# Fitting an antibody Fv to a charged and hydrophobic face of a STAS domain

The problem at this site is how to cover greasy side chains without stranding the charges beside them. The target is a STAS domain-containing protein from candidate phyla bacteria, and its largely helical face mixes leucines and aromatics with arginines, lysines and aspartates. All structures and binding changes here come from computation, not experiment.

Target sequence: MKLYLEKKASYSLLKISGNIYLDDLKELRETMQTLANQNKPLIIDLRNLKNAHYKIGLLLRGIKRLFLKRCLPLKIVCKDPYILTVISLFDYDIVYDTTKDLVSAKNIVELKI

Starting Fv: VH: QVQLVQSGAEVKKPGASVKVSCKASGYTFTNHGMSWVRQAPGQGLEWMGVISHVGITFYAQKLQGRVTMTTDTSTSTAYMELRSLRSDDTAVYYCARVRRGSLDVWGQGTTVTVSS VL: DIQMTQSPSSLSASVGDRVTITCRASEDIFYNLSWYQQKPGKAPKLLIYAADLLHTGVPSRFSGSGSGTDFTLTISSLQPEDFATYYCQQYYDPSTFGQGTKLEIK

Predicted complex (target, then binder):
């Protein structure tokens, strides 16, 4: 797993590439929790992710919960149907937090709902 | 209006198998997984397993090798089969829809009695 | 397997009381915890998901809190219809229920 973090004035961008293994989930959770505490929207870019452990979707649900409590947007950029299936295994509603491209995610987080 | 309707009560002998059905209505069946939970008389809830919306299964470790969960998307029906039944498998068996990781809608339950 | 330990196993309280039930996970489960209410002879009902999100139609006197290993269900003003057994469930790996807490009203 490789993480790339880009902090912008109006949002944080976390890009994840490679493979997410079980042992990666703790680091990933801690990173996203830290970002939730920065009082900015978060975009999680999964476009370069090749595979992920099935627990990733439940992790993302927990992170979404943190952003909801802060009234902050969280968006997930995902276009690979396989990755979308993995993240939605036990939480299909996560699909409603996804976009196919980064531009769409930026537009949503900058407009604030 | 979301509803899960299970098959009727069953009486089985030790060593037999049971297959419980759970017919779903009122939602898009292929969007959500189905979990199975049992409750022995006077006991707490015991998680048995889950089948995801795309047919991937996870089973409780103690039931691994004895349980099979399947779905039929053409009839919006989930199935749980428990093999090599023992008297301590006597329980009420529930199906429940998985939504947001939790079990938000439950079937009415199916009583399975295992006795000689 | 992740073990879920509820406390207390039973309790008695009066209508109007604030009631607190706890659930402890043997491993860190993040926010992947739900609470259920079950009345005798009936299927369980979901109360709380994601540790502290109220399920649709559940009265606002029910609330959840916690993350990681320690979780709490609170009923802020106990009502007669709240007589039931309460269960926590972790759904992080893959899933287990707590042993239950029986709530009796005096």
């Amino acid at each position: 797993m490789k993480l790339y973090l880009e902090k912008k004035a109006s949002y944080s961008l976390l890009k994840i590439s490679g493979n997410i293994y079980l042992d990666d989930l703790k680091e990933l959770r801690e990173t996203m929790q830290t970002l939730a505490n920065q009082n900015k929207p978060l975009i999680i870019d999964l476009r370069n992710l090749k595979n992920a452990h099935y627990k990733i979707g439940l992790l993302l649900r927990g992170i979404k919960r943190l952003f909801l409590k802060r009234c902050l947007p969280l968006k997930i950029v995902c276009k690979d149907p396989y990755i979308l299936t993995v993240i939605s295994l036990f939480d299909y509603d996560i699909v409603y937090d996804t976009t196919k491209d980064l531009v769409s995610a930026k537009n949503i987080v900058e407009l604030k709902i | 209006q979301v509803q899960l309707v299970q098959s009727g009560a069953e009486v089985k002998k030790p060593g037999a198998s049971v297959k419980v059905s759970c017919k779903a209505s009122g939602y898009t069946f292929t969007n959500h997984g189905m979990s199975w939970v049992r409750q022995a008389p006077g006991q707490g809830l015991e998680w048995m397993g889950v089948i995801s919306h795309v047919g991937i299964t996870f089973y409780a470790q103690k039931l691994q090798g004895r349980v099979t969960m399947t779905t039929d998307t053409s009839t919006s029906t989930a199935y749980m089969e428990l093999r090599s039944l023992r008297s301590d498998d006597t329980a009420v068996y529930y199906c429940a829809r998985v939504r947001r990781g939790s079990l938000d809608v439950w079937g009415q339950g199916t009583t399975v009695t295992v006795s000689s | 397997d992740i073990q879920m330990t509820q406390s207390p196993s039973s309790l008695s309280a009066s209508v109007g009381d604030r009631v607190t039930i706890t659930c402890r996970a043997s491993e860190d489960i993040f926010y992947n915890l739900s609470w259920y209410q079950q009345k005798p002879g009936k299927a369980p009902k979901l109360l709380i998901y994601a540790a502290d999100l109220l399920h649709t139609g559940v009265p606002s006197r029910f609330s959840g809190s916690g993350s990681g290993t320690d979780f709490t269900l609170t009923i802020s003003s106990l009502q007669p219809e709240d007589f039931a057994t309460y269960y926590c469930q972790q759904y992080y790996d893959p899933s287990t229920f707590g042993q239950g807490t029986k709530l009796e009203i005096k």

Numbering is sequential along each chain and follows no antibody scheme. Each variant is compared with the parent sequence, meaning the best design so far.

## The light-chain loops against the helices

The first variant carries light-chain N32M, and its predicted affinity falls steeply. In the parent, this CDR-L1 asparagine rests against target Leu58. With methionine there is no reliable model of the complex, so crowding by the longer side chain is only a guess.

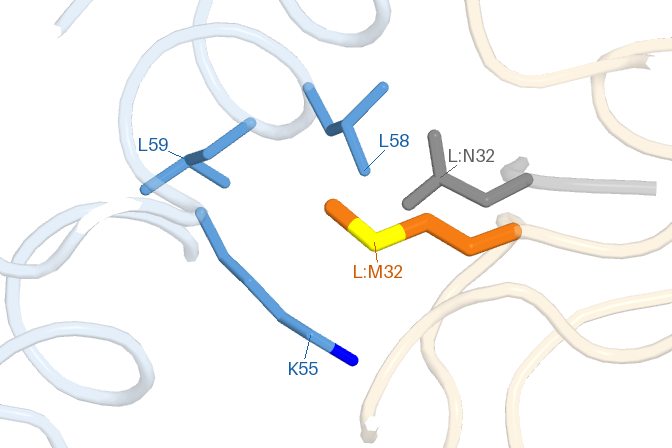
Light-chain N32M is shown with the old side chain in gray, the new one in orange, and target Lys55, Leu58 and Leu59 in blue. Dashes in these pictures mark polar contacts in a single prediction; some don't hold up in repeat predictions, and the text doesn't count them.

Introduced into CDR-L3, light-chain D93F improves the computed affinity. The aspartate forms a salt bridge with target Lys55. Phenylalanine gives that up, lies against target Tyr54 and Phe90, and hydrogen bonds to Lys55 through its backbone. Neighbouring light-chain Tyr92 also gains a backbone hydrogen bond to target Lys55 and contact with Leu58. Covering the aromatic patch is probably worth more than the ion pair, and this variant becomes the parent sequence.

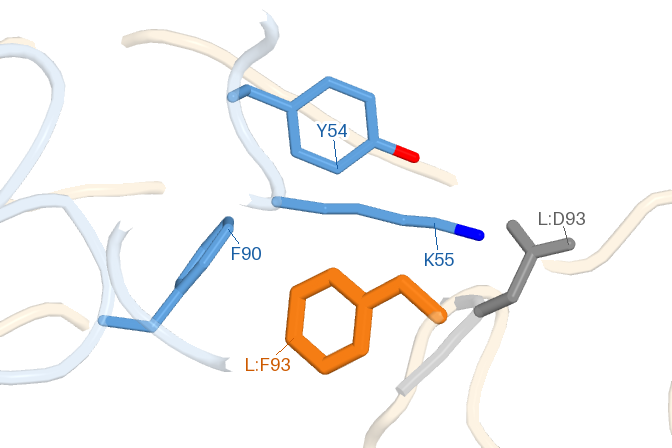
Light-chain D93F is shown with target Tyr54, Lys55 and Phe90.

If light-chain D52Y is engineered into this parent, the target is predicted to find it a far looser partner. The CDR-L2 aspartate pairs with target Arg65 and Lys69, a job a neutral ring cannot take over. The variant cannot be placed on the target with confidence, so blaming the lost charge is an inference.

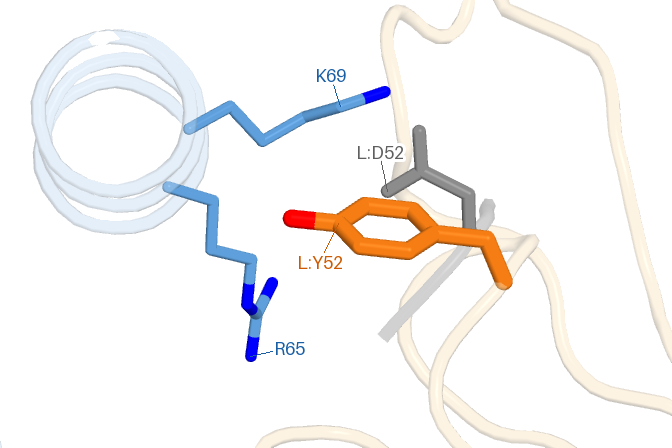
Light-chain D52Y is shown with target Arg65 and Lys69.

With light-chain D28E, modelled affinity falls. The CDR-L1 aspartate makes a salt bridge with target Arg29, whereas glutamate finds no lasting contact. The charge is the same, so the extra methylene presumably leaves the carboxylate badly placed or too mobile.

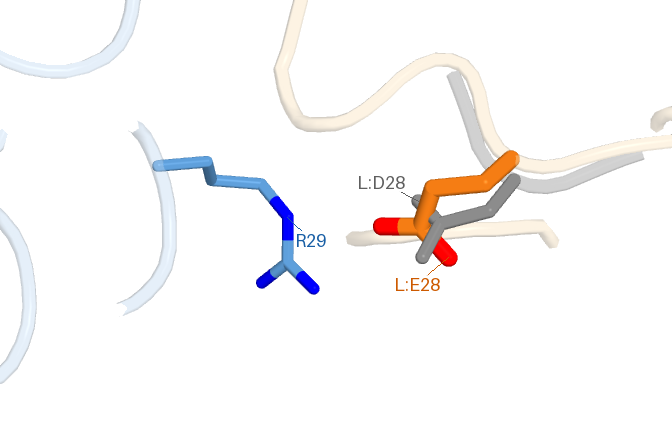
Light-chain D28E is shown beside target Arg29.

Placed in CDR-L3, light-chain Y92D leaves predicted affinity about the same. Tyrosine leans on target Lys55 and Leu58, with a backbone hydrogen bond to the lysine. Aspartate loses that bond and the leucine contact but forms a salt bridge with Lys55. It looks like an even trade, and the parent keeps tyrosine.

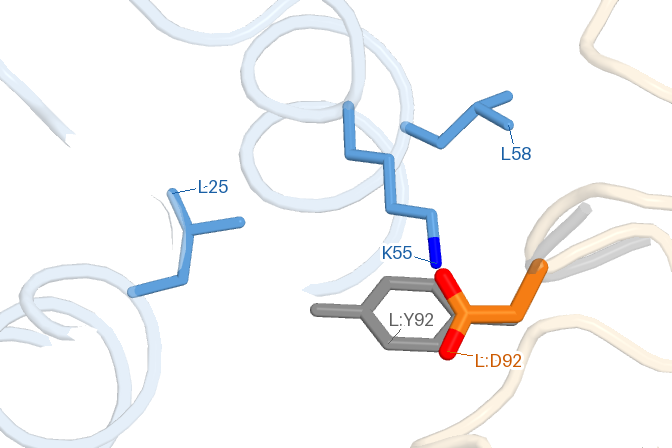
Light-chain Y92D is shown with target Leu25, Lys55 and Leu58.

If the swap is light-chain D28N, the Fv is expected to be a much looser partner. Asparagine keeps aspartate's size but loses the salt bridge to target Arg29. Contacts shift elsewhere too: light-chain Phe30 leaves target Gln33 and heavy-chain Val98 leaves target Phe90, while the light chain gains contacts with target Arg61 and Arg65. Taken with the glutamate result, this suggests that both charge and reach matter here.

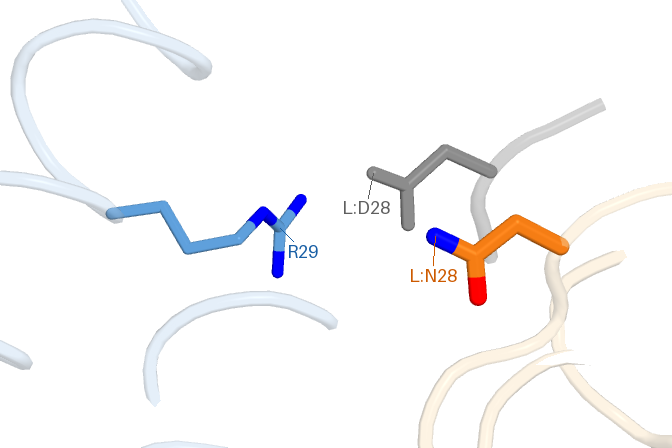
Light-chain D28N is shown beside target Arg29.

## The CDR-H2 and CDR-L1 flanks

When the binder is modified through heavy-chain V54Y, its computed affinity holds steady. Both side chains touch target Thr85, and tyrosine adds a hydrogen bond to target Ser88, while nearby residues pick up target Leu89. However, heavy-chain His53 loses its own hold on that serine. One hydrogen bond seems simply to replace another, and valine stays.

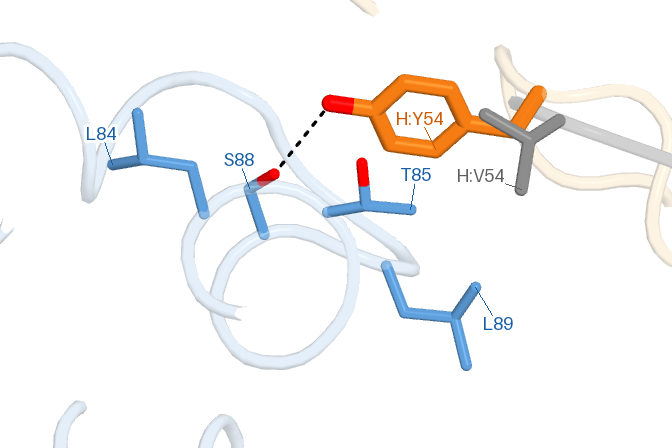
Heavy-chain V54Y is shown with target Leu84, Thr85, Ser88 and Leu89.

Introduced into CDR-L1, light-chain Y31D badly compromises predicted affinity. The tyrosine lies across target Gly62, Arg65 and Leu66, where glycine leaves room for a ring to approach the helix. Aspartate offers only a salt bridge to Arg65, and CDR-H3 loses some packing against target Phe90 and Asp93. An ion pair apparently cannot replace that broad cover.

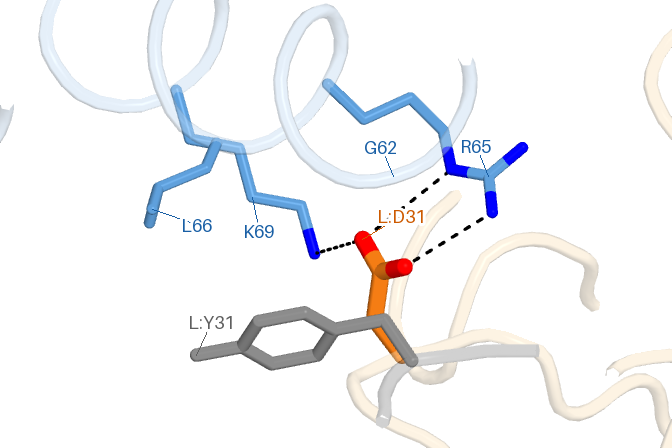
Light-chain Y31D is shown with target Gly62, Arg65, Leu66 and Lys69.

## Around target Phe90 and Leu58

Build in heavy-chain G101A, and the target is predicted to find the Fv a tighter partner. Glycine and alanine make the same main-chain hydrogen bond from CDR-H3 to the backbone of target Phe90, and the only new contact is between heavy-chain Ser52 and that phenylalanine. The contacts explain little, though alanine may help by restricting a flexible loop. The swap joins light-chain D93F in the parent sequence.

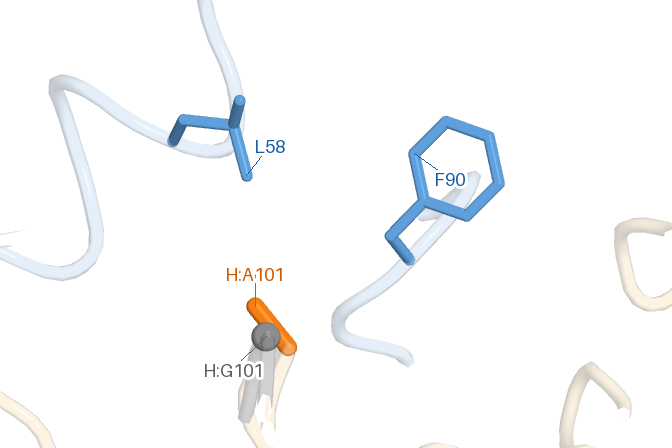
Heavy-chain G101A is shown with target Leu58 and Phe90.

With light-chain F93P, modelled affinity stays level. Proline still meets target Tyr54 and Phe90, although the backbone hydrogen bond to Lys55 goes. Heavy-chain Val50 and Ser52 lose touch with target Phe90, while hydrogen bonds to target Asp91 and Leu58 appear elsewhere. The position seems to need nonpolar cover more than aromaticity. Phenylalanine is retained.

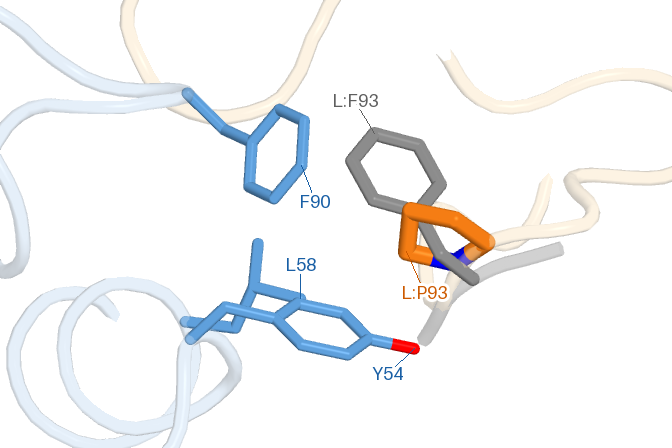
Light-chain F93P is shown with target Tyr54, Leu58 and Phe90.

Introduced into the same parent, light-chain N32A conserves the computed affinity. The asparagine only grazes target Leu58 at this stage, and alanine has no persistent contact, with CDR-L3 shedding a little packing. The amide looks dispensable, which fits the idea that methionine's trouble is its length. The swap is not carried forward.

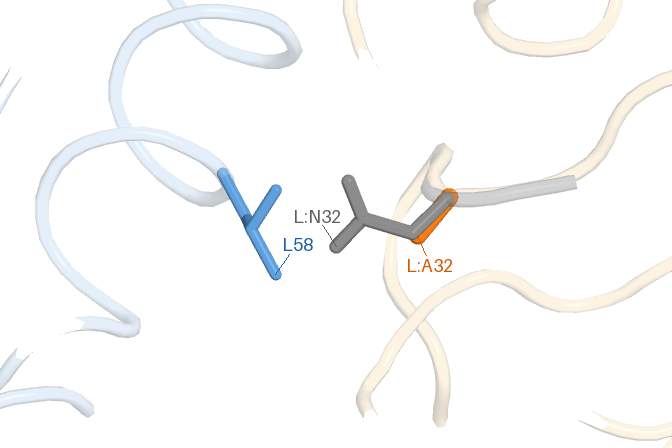
Light-chain N32A is shown beside target Leu58.

If light-chain Y92Q is engineered in, the target is expected to find an essentially unchanged partner. Tyrosine sits against target Lys55 and Leu58, while glutamine merely brushes them and Tyr54. Light-chain Phe93 rearranges its contacts among the same residues, perhaps compensating. Tyrosine stays, although the position again appears tolerant.

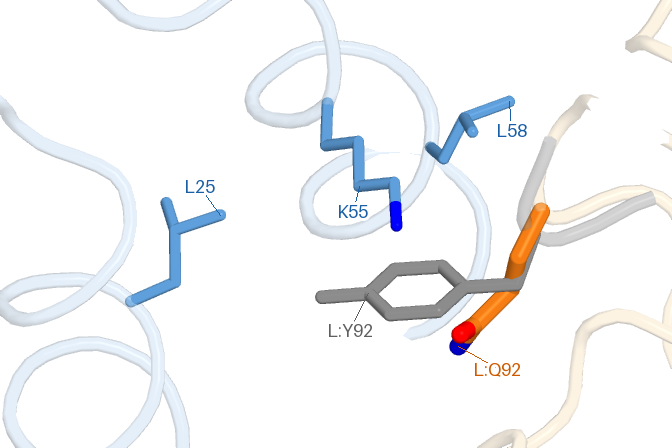
Light-chain Y92Q is shown with target Leu25, Lys55 and Leu58.

## Aromatic positions in CDR-L1 and CDR-L3

The binder is next modified through light-chain F30W, and predicted affinity holds steady. Phenylalanine already spans target Arg29, Gln33, Leu59, Gly62 and Ile63. Tryptophan extends this to Leu66, but light-chain Tyr31 loses target Gly62. The larger ring may mostly redistribute packing between neighbours, and the parent is unchanged.

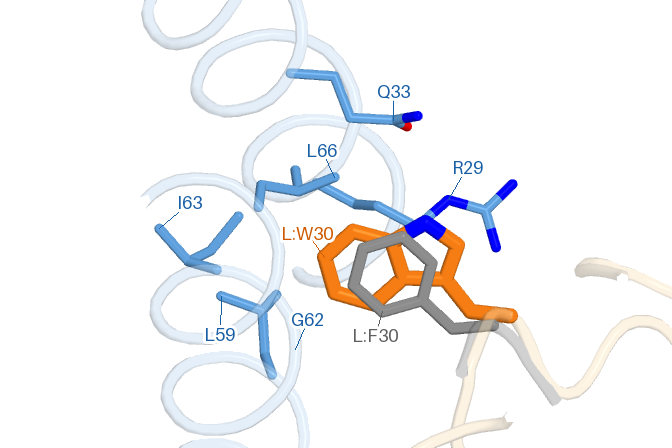
Light-chain F30W is shown with target Arg29, Gln33, Leu59, Gly62, Ile63 and Leu66.

Placed in CDR-L3, light-chain Y91F gives an improved computed affinity. Tyrosine makes only glancing contact with target Leu58, whereas phenylalanine settles against target Phe90. Light-chain Asn32 closes on target Leu58, and heavy-chain Ser52 loses its contact with target Phe90. Removing the hydroxyl plausibly suits these nonpolar surroundings, and the swap enters the parent sequence.

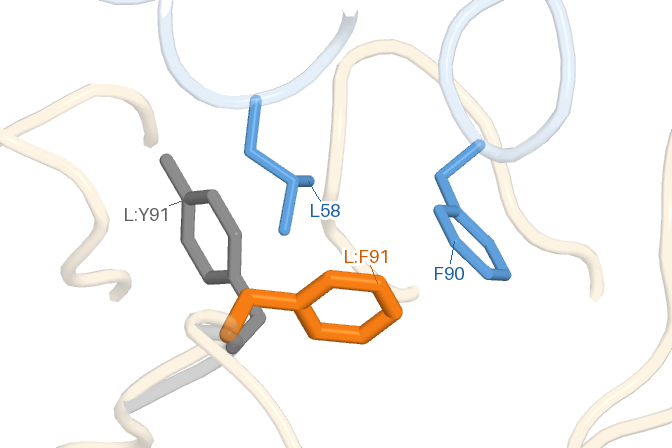
Light-chain Y91F is shown with target Leu58 and Phe90.

## Polar positions in CDR-H1 and CDR-L2

If heavy-chain N31D is added, the Fv is predicted to bind about as well as before. Either residue rests against target Tyr92. Aspartate adds a hydrogen bond to it, and heavy-chain His53 also reaches that tyrosine. The cost of taking water from a carboxylate may cancel the gain, and asparagine stays.

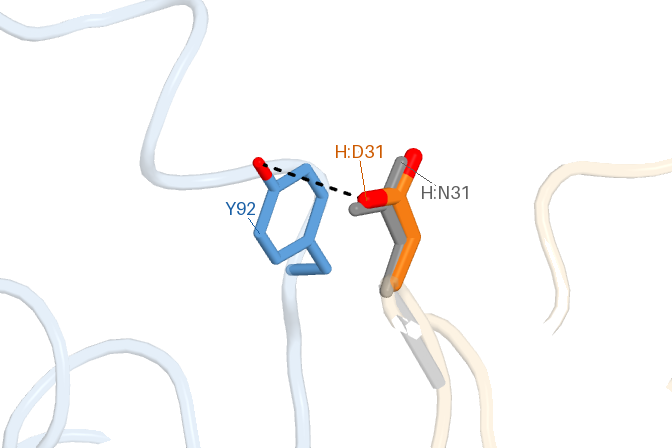
Heavy-chain N31D is shown beside target Tyr92.

With light-chain D52L, modelled affinity drops sharply. Leucine is branched like aspartate but cannot form its salt bridges with target Arg65 and Lys69, and no trustworthy bound arrangement emerges. Since tyrosine fares similarly, the missing charge is a likelier cause than bulk alone.

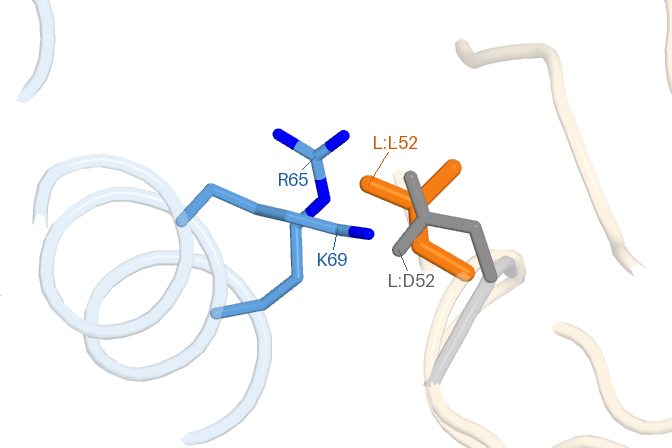
Light-chain D52L is laid onto the parent's pose, with target Arg65 and Lys69.

## The whole interface

The best design combines light-chain Y91F/D93F with heavy-chain G101A. It is predicted to bind far better than the starting Fv, with a confidently modelled interface.

Final Fv: VH: QVQLVQSGAEVKKPGASVKVSCKASGYTFTNHGMSWVRQAPGQGLEWMGVISHVGITFYAQKLQGRVTMTTDTSTSTAYMELRSLRSDDTAVYYCARVRRASLDVWGQGTTVTVSS VL: DIQMTQSPSSLSASVGDRVTITCRASEDIFYNLSWYQQKPGKAPKLLIYAADLLHTGVPSRFSGSGSGTDFTLTISSLQPEDFATYYCQQFYFPSTFGQGTKLEIK

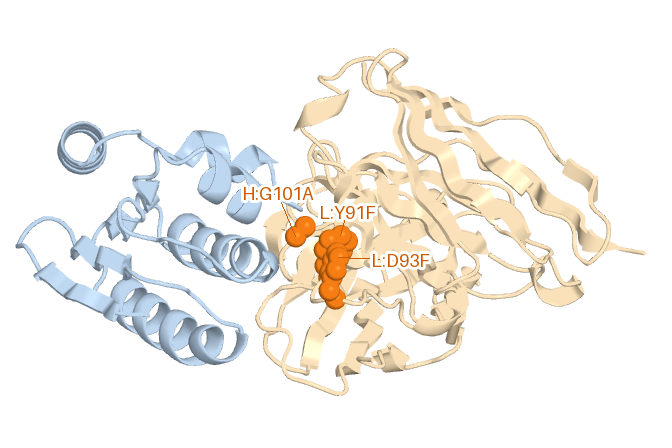
The final complex is shown with the target in pale blue, the binder in pale orange and the side chains that differ from the start as orange spheres.

The predictions favor nonpolar cover around target Phe90 and Tyr54: phenylalanine at light-chain 91, and phenylalanine or proline at light-chain 93. At heavy-chain 101, whose backbone bonds to target Phe90, they prefer alanine to glycine. Along the helix bearing target Gly62, they favor keeping rings, with phenylalanine or tryptophan at light-chain 30 and tyrosine at light-chain 31.

They also favor precisely placed aspartates, at light-chain 28 for target Arg29 and at light-chain 52 for target Arg65 and Lys69. Heavy-chain Arg99 and Arg100 pair with target Asp93 in the model, but no variant tests them. Light-chain 92 and heavy-chain 31 and 54 accept the swaps tried without a clear predicted gain.

The things to avoid, on these predictions, are neutralizing either aspartate, lengthening the one at light-chain 28, putting a long side chain at light-chain 32, and trading the ring at light-chain 31 for an acid just because a target arginine is near.